The target is a head-tail connector protein from Bacteroidales.

Target sequence: MAAYTNLGQFQKHLEIDYLETGDEAYLQLLLDASESRIEKEINQPFTEFVDADGKLDPSLVAAILIFGGTLYANREAVAYADVKPVPFTLKFLIQPYIKYT

Starting nanobody, numbered sequentially along the chain: EVQLVESGGGLVQTGGSLRLSCTASGSISSFAAIGWYRQVPGTQYELVAGITSDGIILYEDSVKGRFTISRDNAKNTLYLQMNSLKPEDTGMYYCAGLMRGSTDDSWGQGTQVTVSS

Structure prediction before any mutation:
Amino acid sequence: MAAYTNLGQFQKHLEIDYLETGDEAYLQLLLDASESRIEKEINQPFTEFVDADGKLDPSLVAAILIFGGTLYANREAVAYADVKPVPFTLKFLIQPYIKYT
Amino acid sequence: EVQLVESGGGLVQTGGSLRLSCTASGSISSFAAIGWYRQVPGTQYELVAGITSDGIILYEDSVKGRFTISRDNAKNTLYLQMNSLKPEDTGMYYCAGLMRGSTDDSWGQGTQVTVSS
């Protein structure tokens, strides 16, 4: 379940004016998949980057929404969220947060 | 498909300045994220600076304070102002980004920046 982004933010990002109930469930699945994937990419929990109000750093929120948008553009790729490469030009949003070991 | 074309590269001495331009064939405001990347042949691409449609700007640490990314939506152009150039800044500079709703990055052909000692 997406903890740091919401459907309203995603809908606005996608520029969708109207959602039917079935579409809402699909977009929520995309957000969940994107949030999980970005957290895996940085190799540490998002909880390291939340403020006192529990809001995640804007760069990570942007990465979640934008990567989610790439999943939406290829609707048949929802099952591939874990195997789709994060587009190289999105990595600048997450690079400062990556934990190297 | 939107095309990105870079210009403004060249040879400059240490301490000098250059301004790179990247012109989009479509609307540059349609990019969810767009930025400048550089590569010395035989190495990985390195982020230089990036900007999102919502105005989030990030710089690689080594260029922070010396380089400024900006965009002019009316001219469909992304800029990189590079000041206080160092030999380490030498490389091929690419404009690249992800259009909203696209599955893949768009890349320009690159413009060479060479900083001599």

All structures and binding effects here were computed rather than measured, so they may be mistaken.

The first mutant carried A33T in CDR1, where the binder's Ala33 rested against the target's Phe92. Its predicted binding surpassed that of the starting design, and the substitution was kept. Thr33 still touched Phe92 and added hydrogen bonds to the target's Thr89, including its backbone. Threonine probably helped by supplying a hydroxyl with little extra bulk.

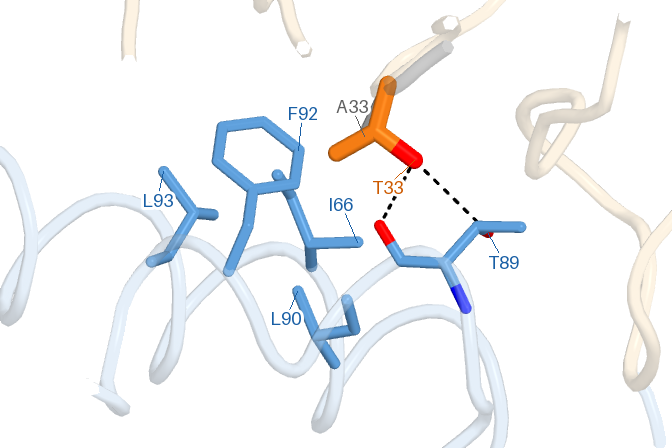
A33T near the target's Thr89 and Phe92, with the old side chain gray, the new one orange and target residues blue. These views use one predicted model apiece and draw its polar contacts as dashes; the text goes by what most predictions agree on, which may be fewer bonds.

Next came T33Y+G97H+R100K+D105M. Besides changing Thr33, this altered CDR3, where Gly97 grazed the target's Thr89, Arg100 touched His13 and formed a salt bridge with Glu15, and Asp105 lay against Pro87 while hydrogen bonding to Phe88 and Thr89. The mutant was expected to grip far more loosely than the best design so far, and no reliable pose emerged. Crowding and lost hydrogen bonds around Thr89 were plausible causes, though no single substitution could be blamed.

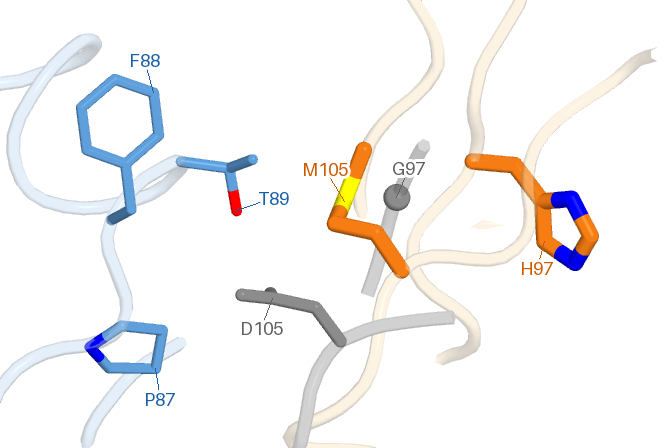
D105M and G97H beside the target's Pro87, Phe88 and Thr89.

L58Y+G97A+R100P+D105G changed the same CDR3 positions along with CDR2's Leu58, which sat against the target's Phe92 and Pro96. In the model, this probably impaired recognition severely, and the binder could not be placed with confidence. Proline cannot form Arg100's salt bridge and glycine lacks Asp105's carboxylate, so lost polar contacts may have contributed.

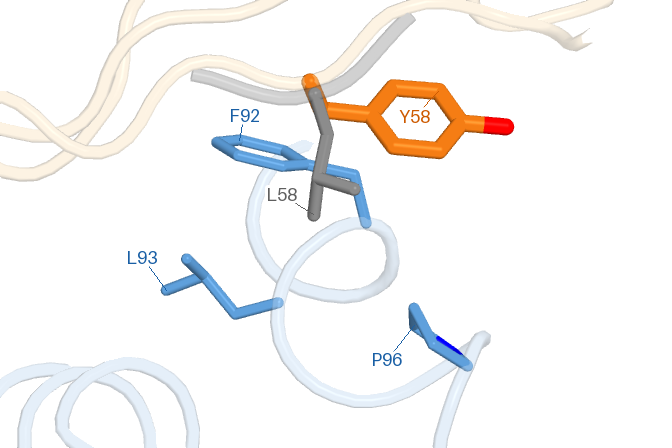
L58Y, overlaid on the earlier design's pose, near the target's Phe92, Leu93 and Pro96.

L58K replaced only the leucine next to the target's Phe92 and Pro96. It was predicted to raise binding and was carried forward. Lys58 gave up Pro96, stayed against Phe92 and hydrogen bonded to the target's Tyr97. Lysine may have suited this spot because its carbon chain can cover an aromatic ring while its charged tip reaches a polar partner or water.

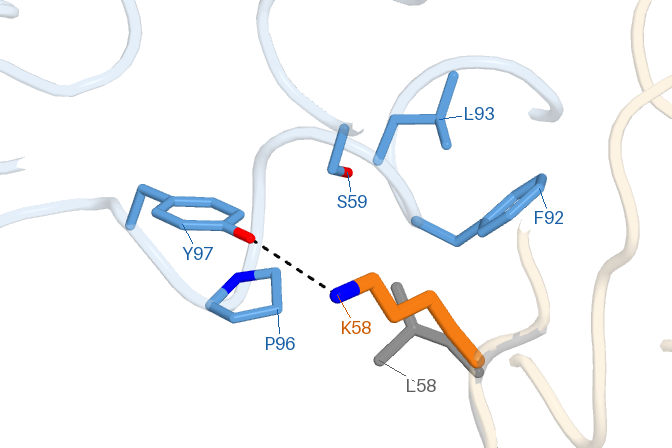
L58K among the target's Phe92, Pro96 and Tyr97.

D104E lengthened a CDR3 aspartate that had no lasting contact with the target. Computed binding resembled that of the best design so far, and Asp104 stayed. Glutamate found no steady partner either, which likely explained the lack of effect.

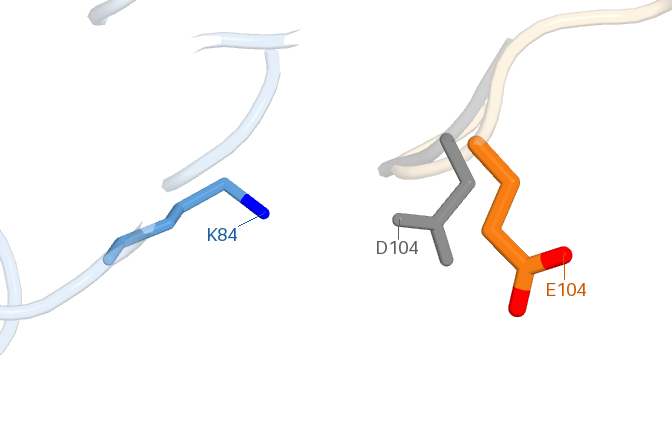
D104E and the target's Lys84.

A32S+I51L+T103F+D105A spanned all three CDRs. The binder's Ala32 touched the target's Ile66, Ile51 brushed Phe92, Thr103 met Asn74 and bonded through its backbone to Lys84, and Asp105 held the stretch from Pro87 to Thr89. The modelled grip was far looser. Ser32 and Leu51 behaved like their predecessors, while Phe103 lay against the target's Phe67, Thr70, Leu71 and Lys84. But the pose shifted, Ala105 touched Thr89 without hydrogen bonding, Thr33 lost a hydrogen bond to Thr89, and Arg100 left His13. The new hydrophobic contacts apparently could not make up for these losses.

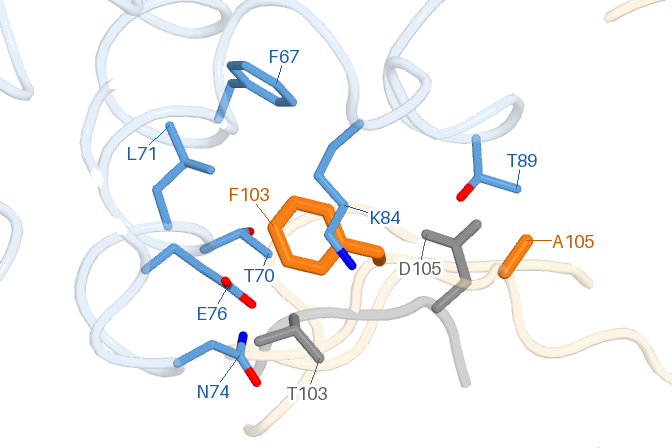
T103F and D105A with the target's Phe67, Thr70, Leu71, Lys84 and Thr89.

G50K put lysine in place of a CDR2 glycine that only skimmed the target's Phe92. According to the model, recognition probably suffered badly, and no dependable pose was found. With neighboring binder residues already gathered around Phe92, there was likely too little room for a long, charged side chain.

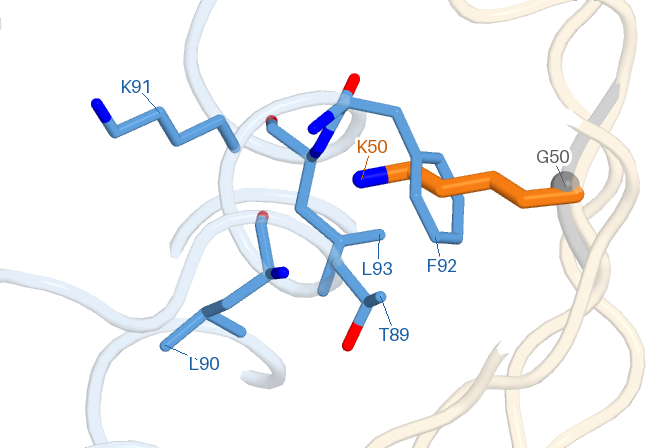
G50K, overlaid on the earlier design's pose, near the target's Thr89, Phe92 and Leu93.

A96W changed an alanine at the base of CDR3 that made glancing contact with the target's Thr89. It was predicted to lower binding sharply, again without a trustworthy pose. Tryptophan may have crowded the target or disturbed the nanobody's own packing. A light contact does not necessarily mean there is space to fill.

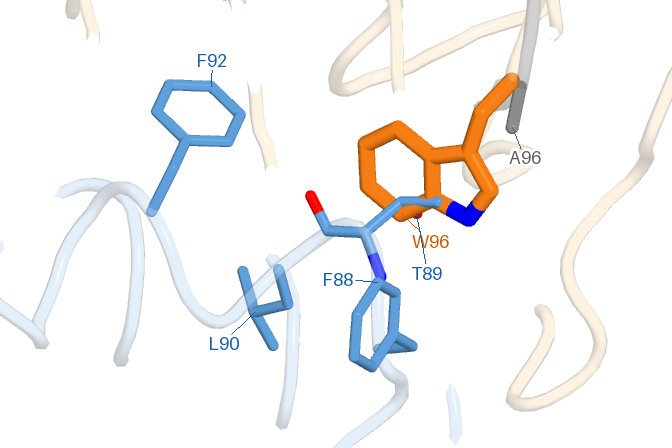
A96W, overlaid on the earlier design's pose, near the target's Phe88, Thr89 and Phe92.

T103A trimmed the CDR3 threonine that touched the target's Asn74 and made a backbone hydrogen bond to Lys84. Predicted binding exceeded that of the best design so far, so Ala103 joined Thr33 and Lys58. The Asn74 contact disappeared, the backbone bond survived, and the binder's Asp104 gained a salt bridge with Lys84. A smaller side chain may have let the loop settle more comfortably.

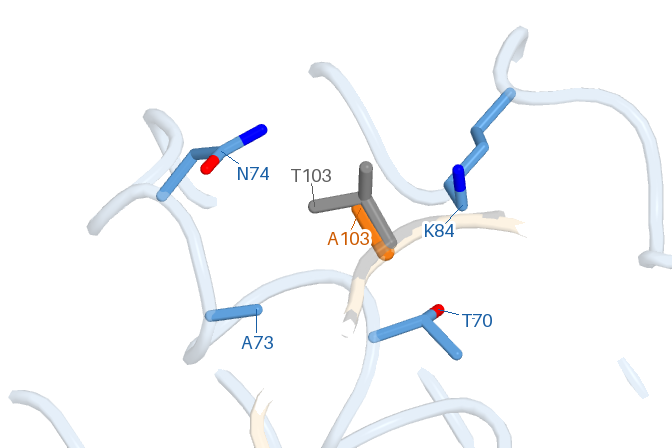
T103A near the target's Ala73, Asn74 and Lys84.

T33H returned to the binder's threonine that hydrogen bonded to the target's Thr89 and touched Phe92. This mutant was expected to hold the target far more loosely. Yet His33 preserved those interactions and added packing against Thr89 and Leu90. The binder's Tyr37, Arg100 and Trp107 also gained contacts, and only Leu98's contact with Pro87 was lost. The contacts did not explain the drop, although a ring may be an awkward fit here.

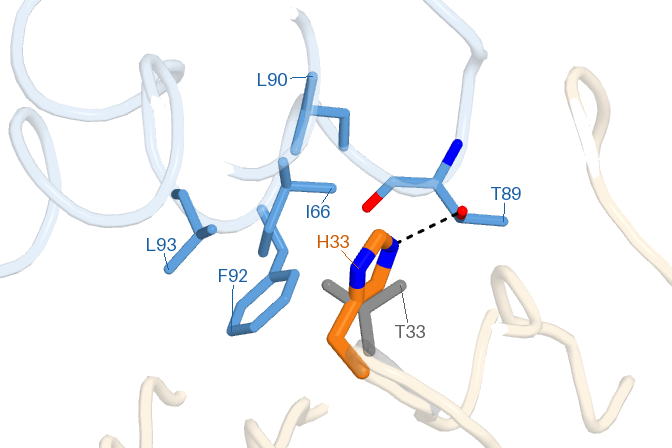
T33H beside the target's Thr89, Leu90 and Phe92.

L98W enlarged the CDR3 leucine lying against the target's Thr70 and Pro87. The model indicated that recognition was probably much impaired. Trp98 kept both contacts and gained a backbone hydrogen bond to Thr89, while Thr33 reached Leu90 and Asp105 packed against Phe88. However, Arg100 lost Glu15, salt bridge included, and Ala103 lost its bond to Lys84. The larger ring seemed to be accommodated at the expense of the rest of the loop.

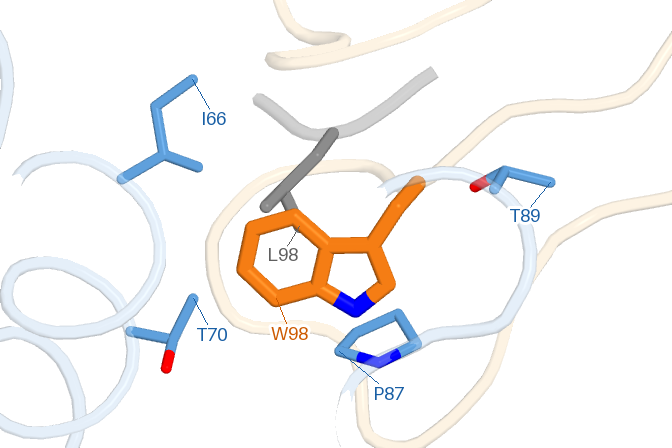
L98W near the target's Thr70, Pro87 and Thr89.

D54F replaced a CDR2 aspartate with no steady partner on the target. It was predicted to leave binding about the same and was not adopted at this point. Phe54 settled against the target's His13, Ala62, Leu65 and Ile66, and the binder's Ile56 reached Leu93, but Thr33 lost Phe92. The ring suited this largely hydrophobic patch, though the loss elsewhere may have offset the gain.

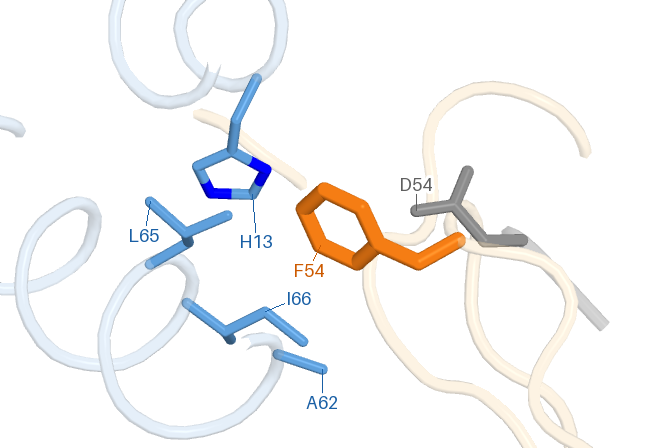
D54F with the target's His13, Ala62, Leu65 and Ile66.

R100K, by itself, changed the binder's arginine that touched the target's His13 and Glu15 and formed a salt bridge with the latter. Computed binding was similar to that of the best design so far, which stayed unchanged. Lys100 packed less against Glu15 but retained the salt bridge and the His13 contact, suggesting that either positive side chain could serve.

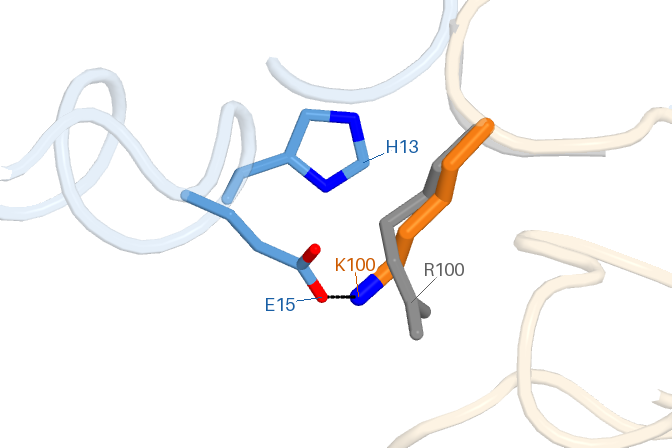
R100K beside the target's His13 and Glu15.

G50A+D54F+R100K+G101R combined the previous two substitutions with changes at the binder's Gly50, which skimmed the target's Phe92, and Gly101, which grazed Ala73. The modelled grip was tighter, and all four were carried forward. Ala50 packed against Phe92, and Phe54 covered its hydrophobic patch, this time without Thr33 losing Phe92. Ile56 again reached Leu93, Lys100 held His13 and Glu15, and Arg101 lightly brushed Leu14, Ile16 and Ala73. Since D54F and R100K had each been neutral alone, the gain presumably came from the glycine replacements or from the combination. A methyl group at position 50 plausibly fitted where lysine had not.

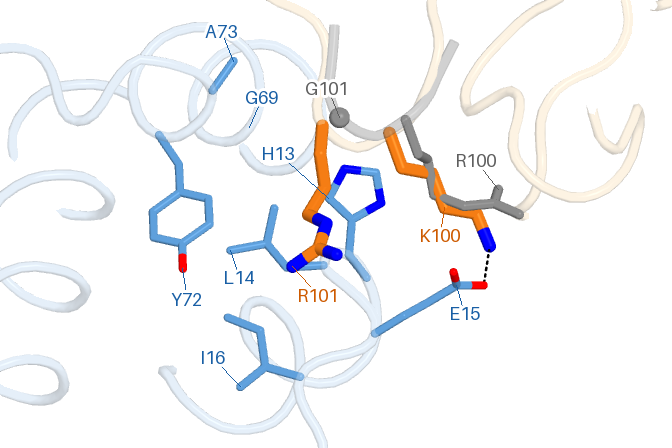
R100K and G101R near the target's His13, Leu14, Glu15, Ile16 and Ala73.

D104Q removed the charge from the binder's aspartate that now paired with the target's Lys84. In the model, recognition probably remained intact, and Asp104 was retained. Gln104 made no lasting contact, so the salt bridge seemed to contribute little and was unlikely to be the whole reason T103A had helped.

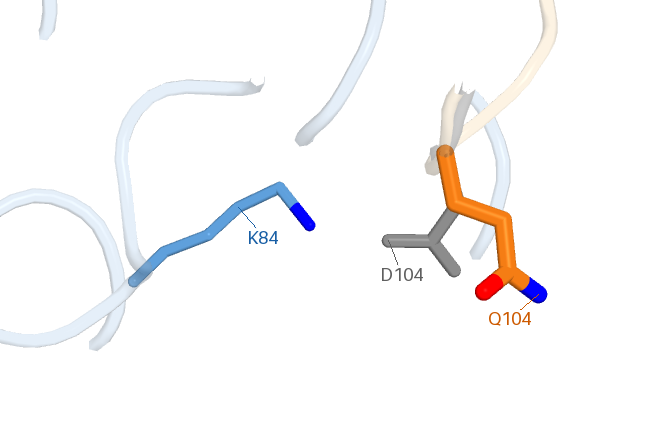
D104Q and the target's Lys84.

R101W swapped out the CDR3 arginine that brushed the target's Leu14, Ile16 and Ala73. Binding was predicted to stay about level, and Arg101 remained. Trp101 lay against Glu15 instead. That such different side chains did equally well suggested a tolerant position at the edge of the interface.

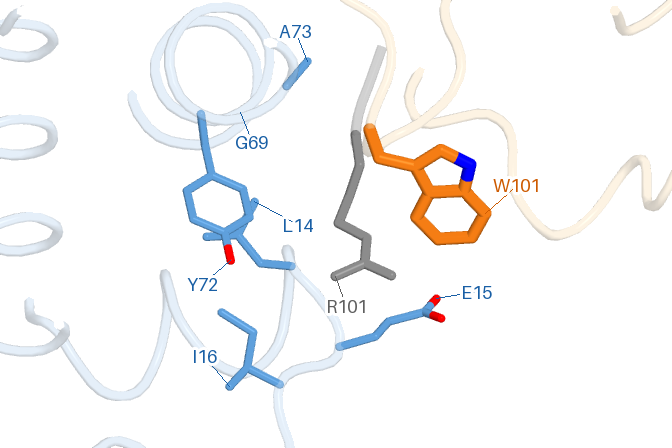
R101W near the target's Leu14, Glu15, Ile16 and Ala73.

F54W+L98I+R101G+D105A altered the binder's Phe54 on the patch around the target's Leu65, Leu98 against Thr70 and Pro87, the lightly engaged Arg101, and Asp105 with its hydrogen bonds to Phe88 and Thr89. Predicted binding trailed far behind the best design so far, with no credible pose. Losing Asp105 was a reasonable suspect, since every mutant lacking it fared badly, but it was never replaced alone.

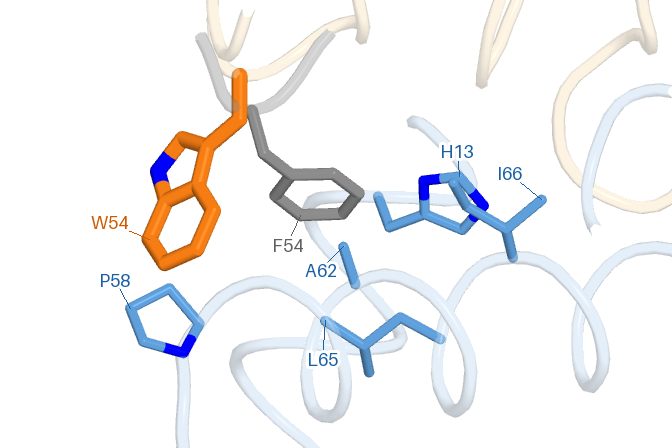
F54W, overlaid on the earlier design's pose, near the target's His13, Ala62, Leu65 and Ile66.

The best design overall carried A33T+G50A+D54F+L58K+R100K+G101R+T103A. It was predicted to bind far better than the starting nanobody, with a confidently modelled interface.

Final sequence: EVQLVESGGGLVQTGGSLRLSCTASGSISSFATIGWYRQVPGTQYELVAAITSFGIIKYEDSVKGRFTISRDNAKNTLYLQMNSLKPEDTGMYYCAGLMKRSADDSWGQGTQVTVSS

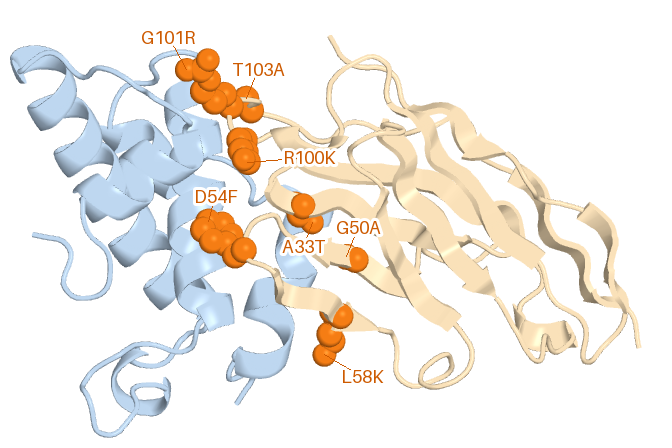
The final complex, with the target pale blue, the binder pale orange and side chains that differ from the start as orange spheres.

The predictions favor a binder that closely surrounds the target's Pro87, Phe88, Thr89 and Phe92. The framework aromatics Tyr37, Tyr45 and Trp107 covered Phe88, while Thr33, Leu47, Ala50, Thr52 and Lys58 enclosed Phe92. Thr89 appears to want compact hydrogen-bonding partners, supplied by the binder's Thr33 and Asp105. Lysine was preferred to leucine at binder position 58, although its bond to Tyr97 was absent from the final model.

Around that center, the predictions favor leucine at binder position 98 against Thr70 and Pro87, a positive side chain at 100 for Glu15, and a small residue at 103 whose backbone can reach Lys84. Phenylalanine at 54 fits the patch around Leu65 and Ile66, though it brought no gain alone, and positions 101 and 104 tolerate some variety. The changes to avoid are large side chains at 33, 50, 96 and 98 and, probably, any loss of Asp105. Added contacts alone were a poor guide to predicted binding on this target.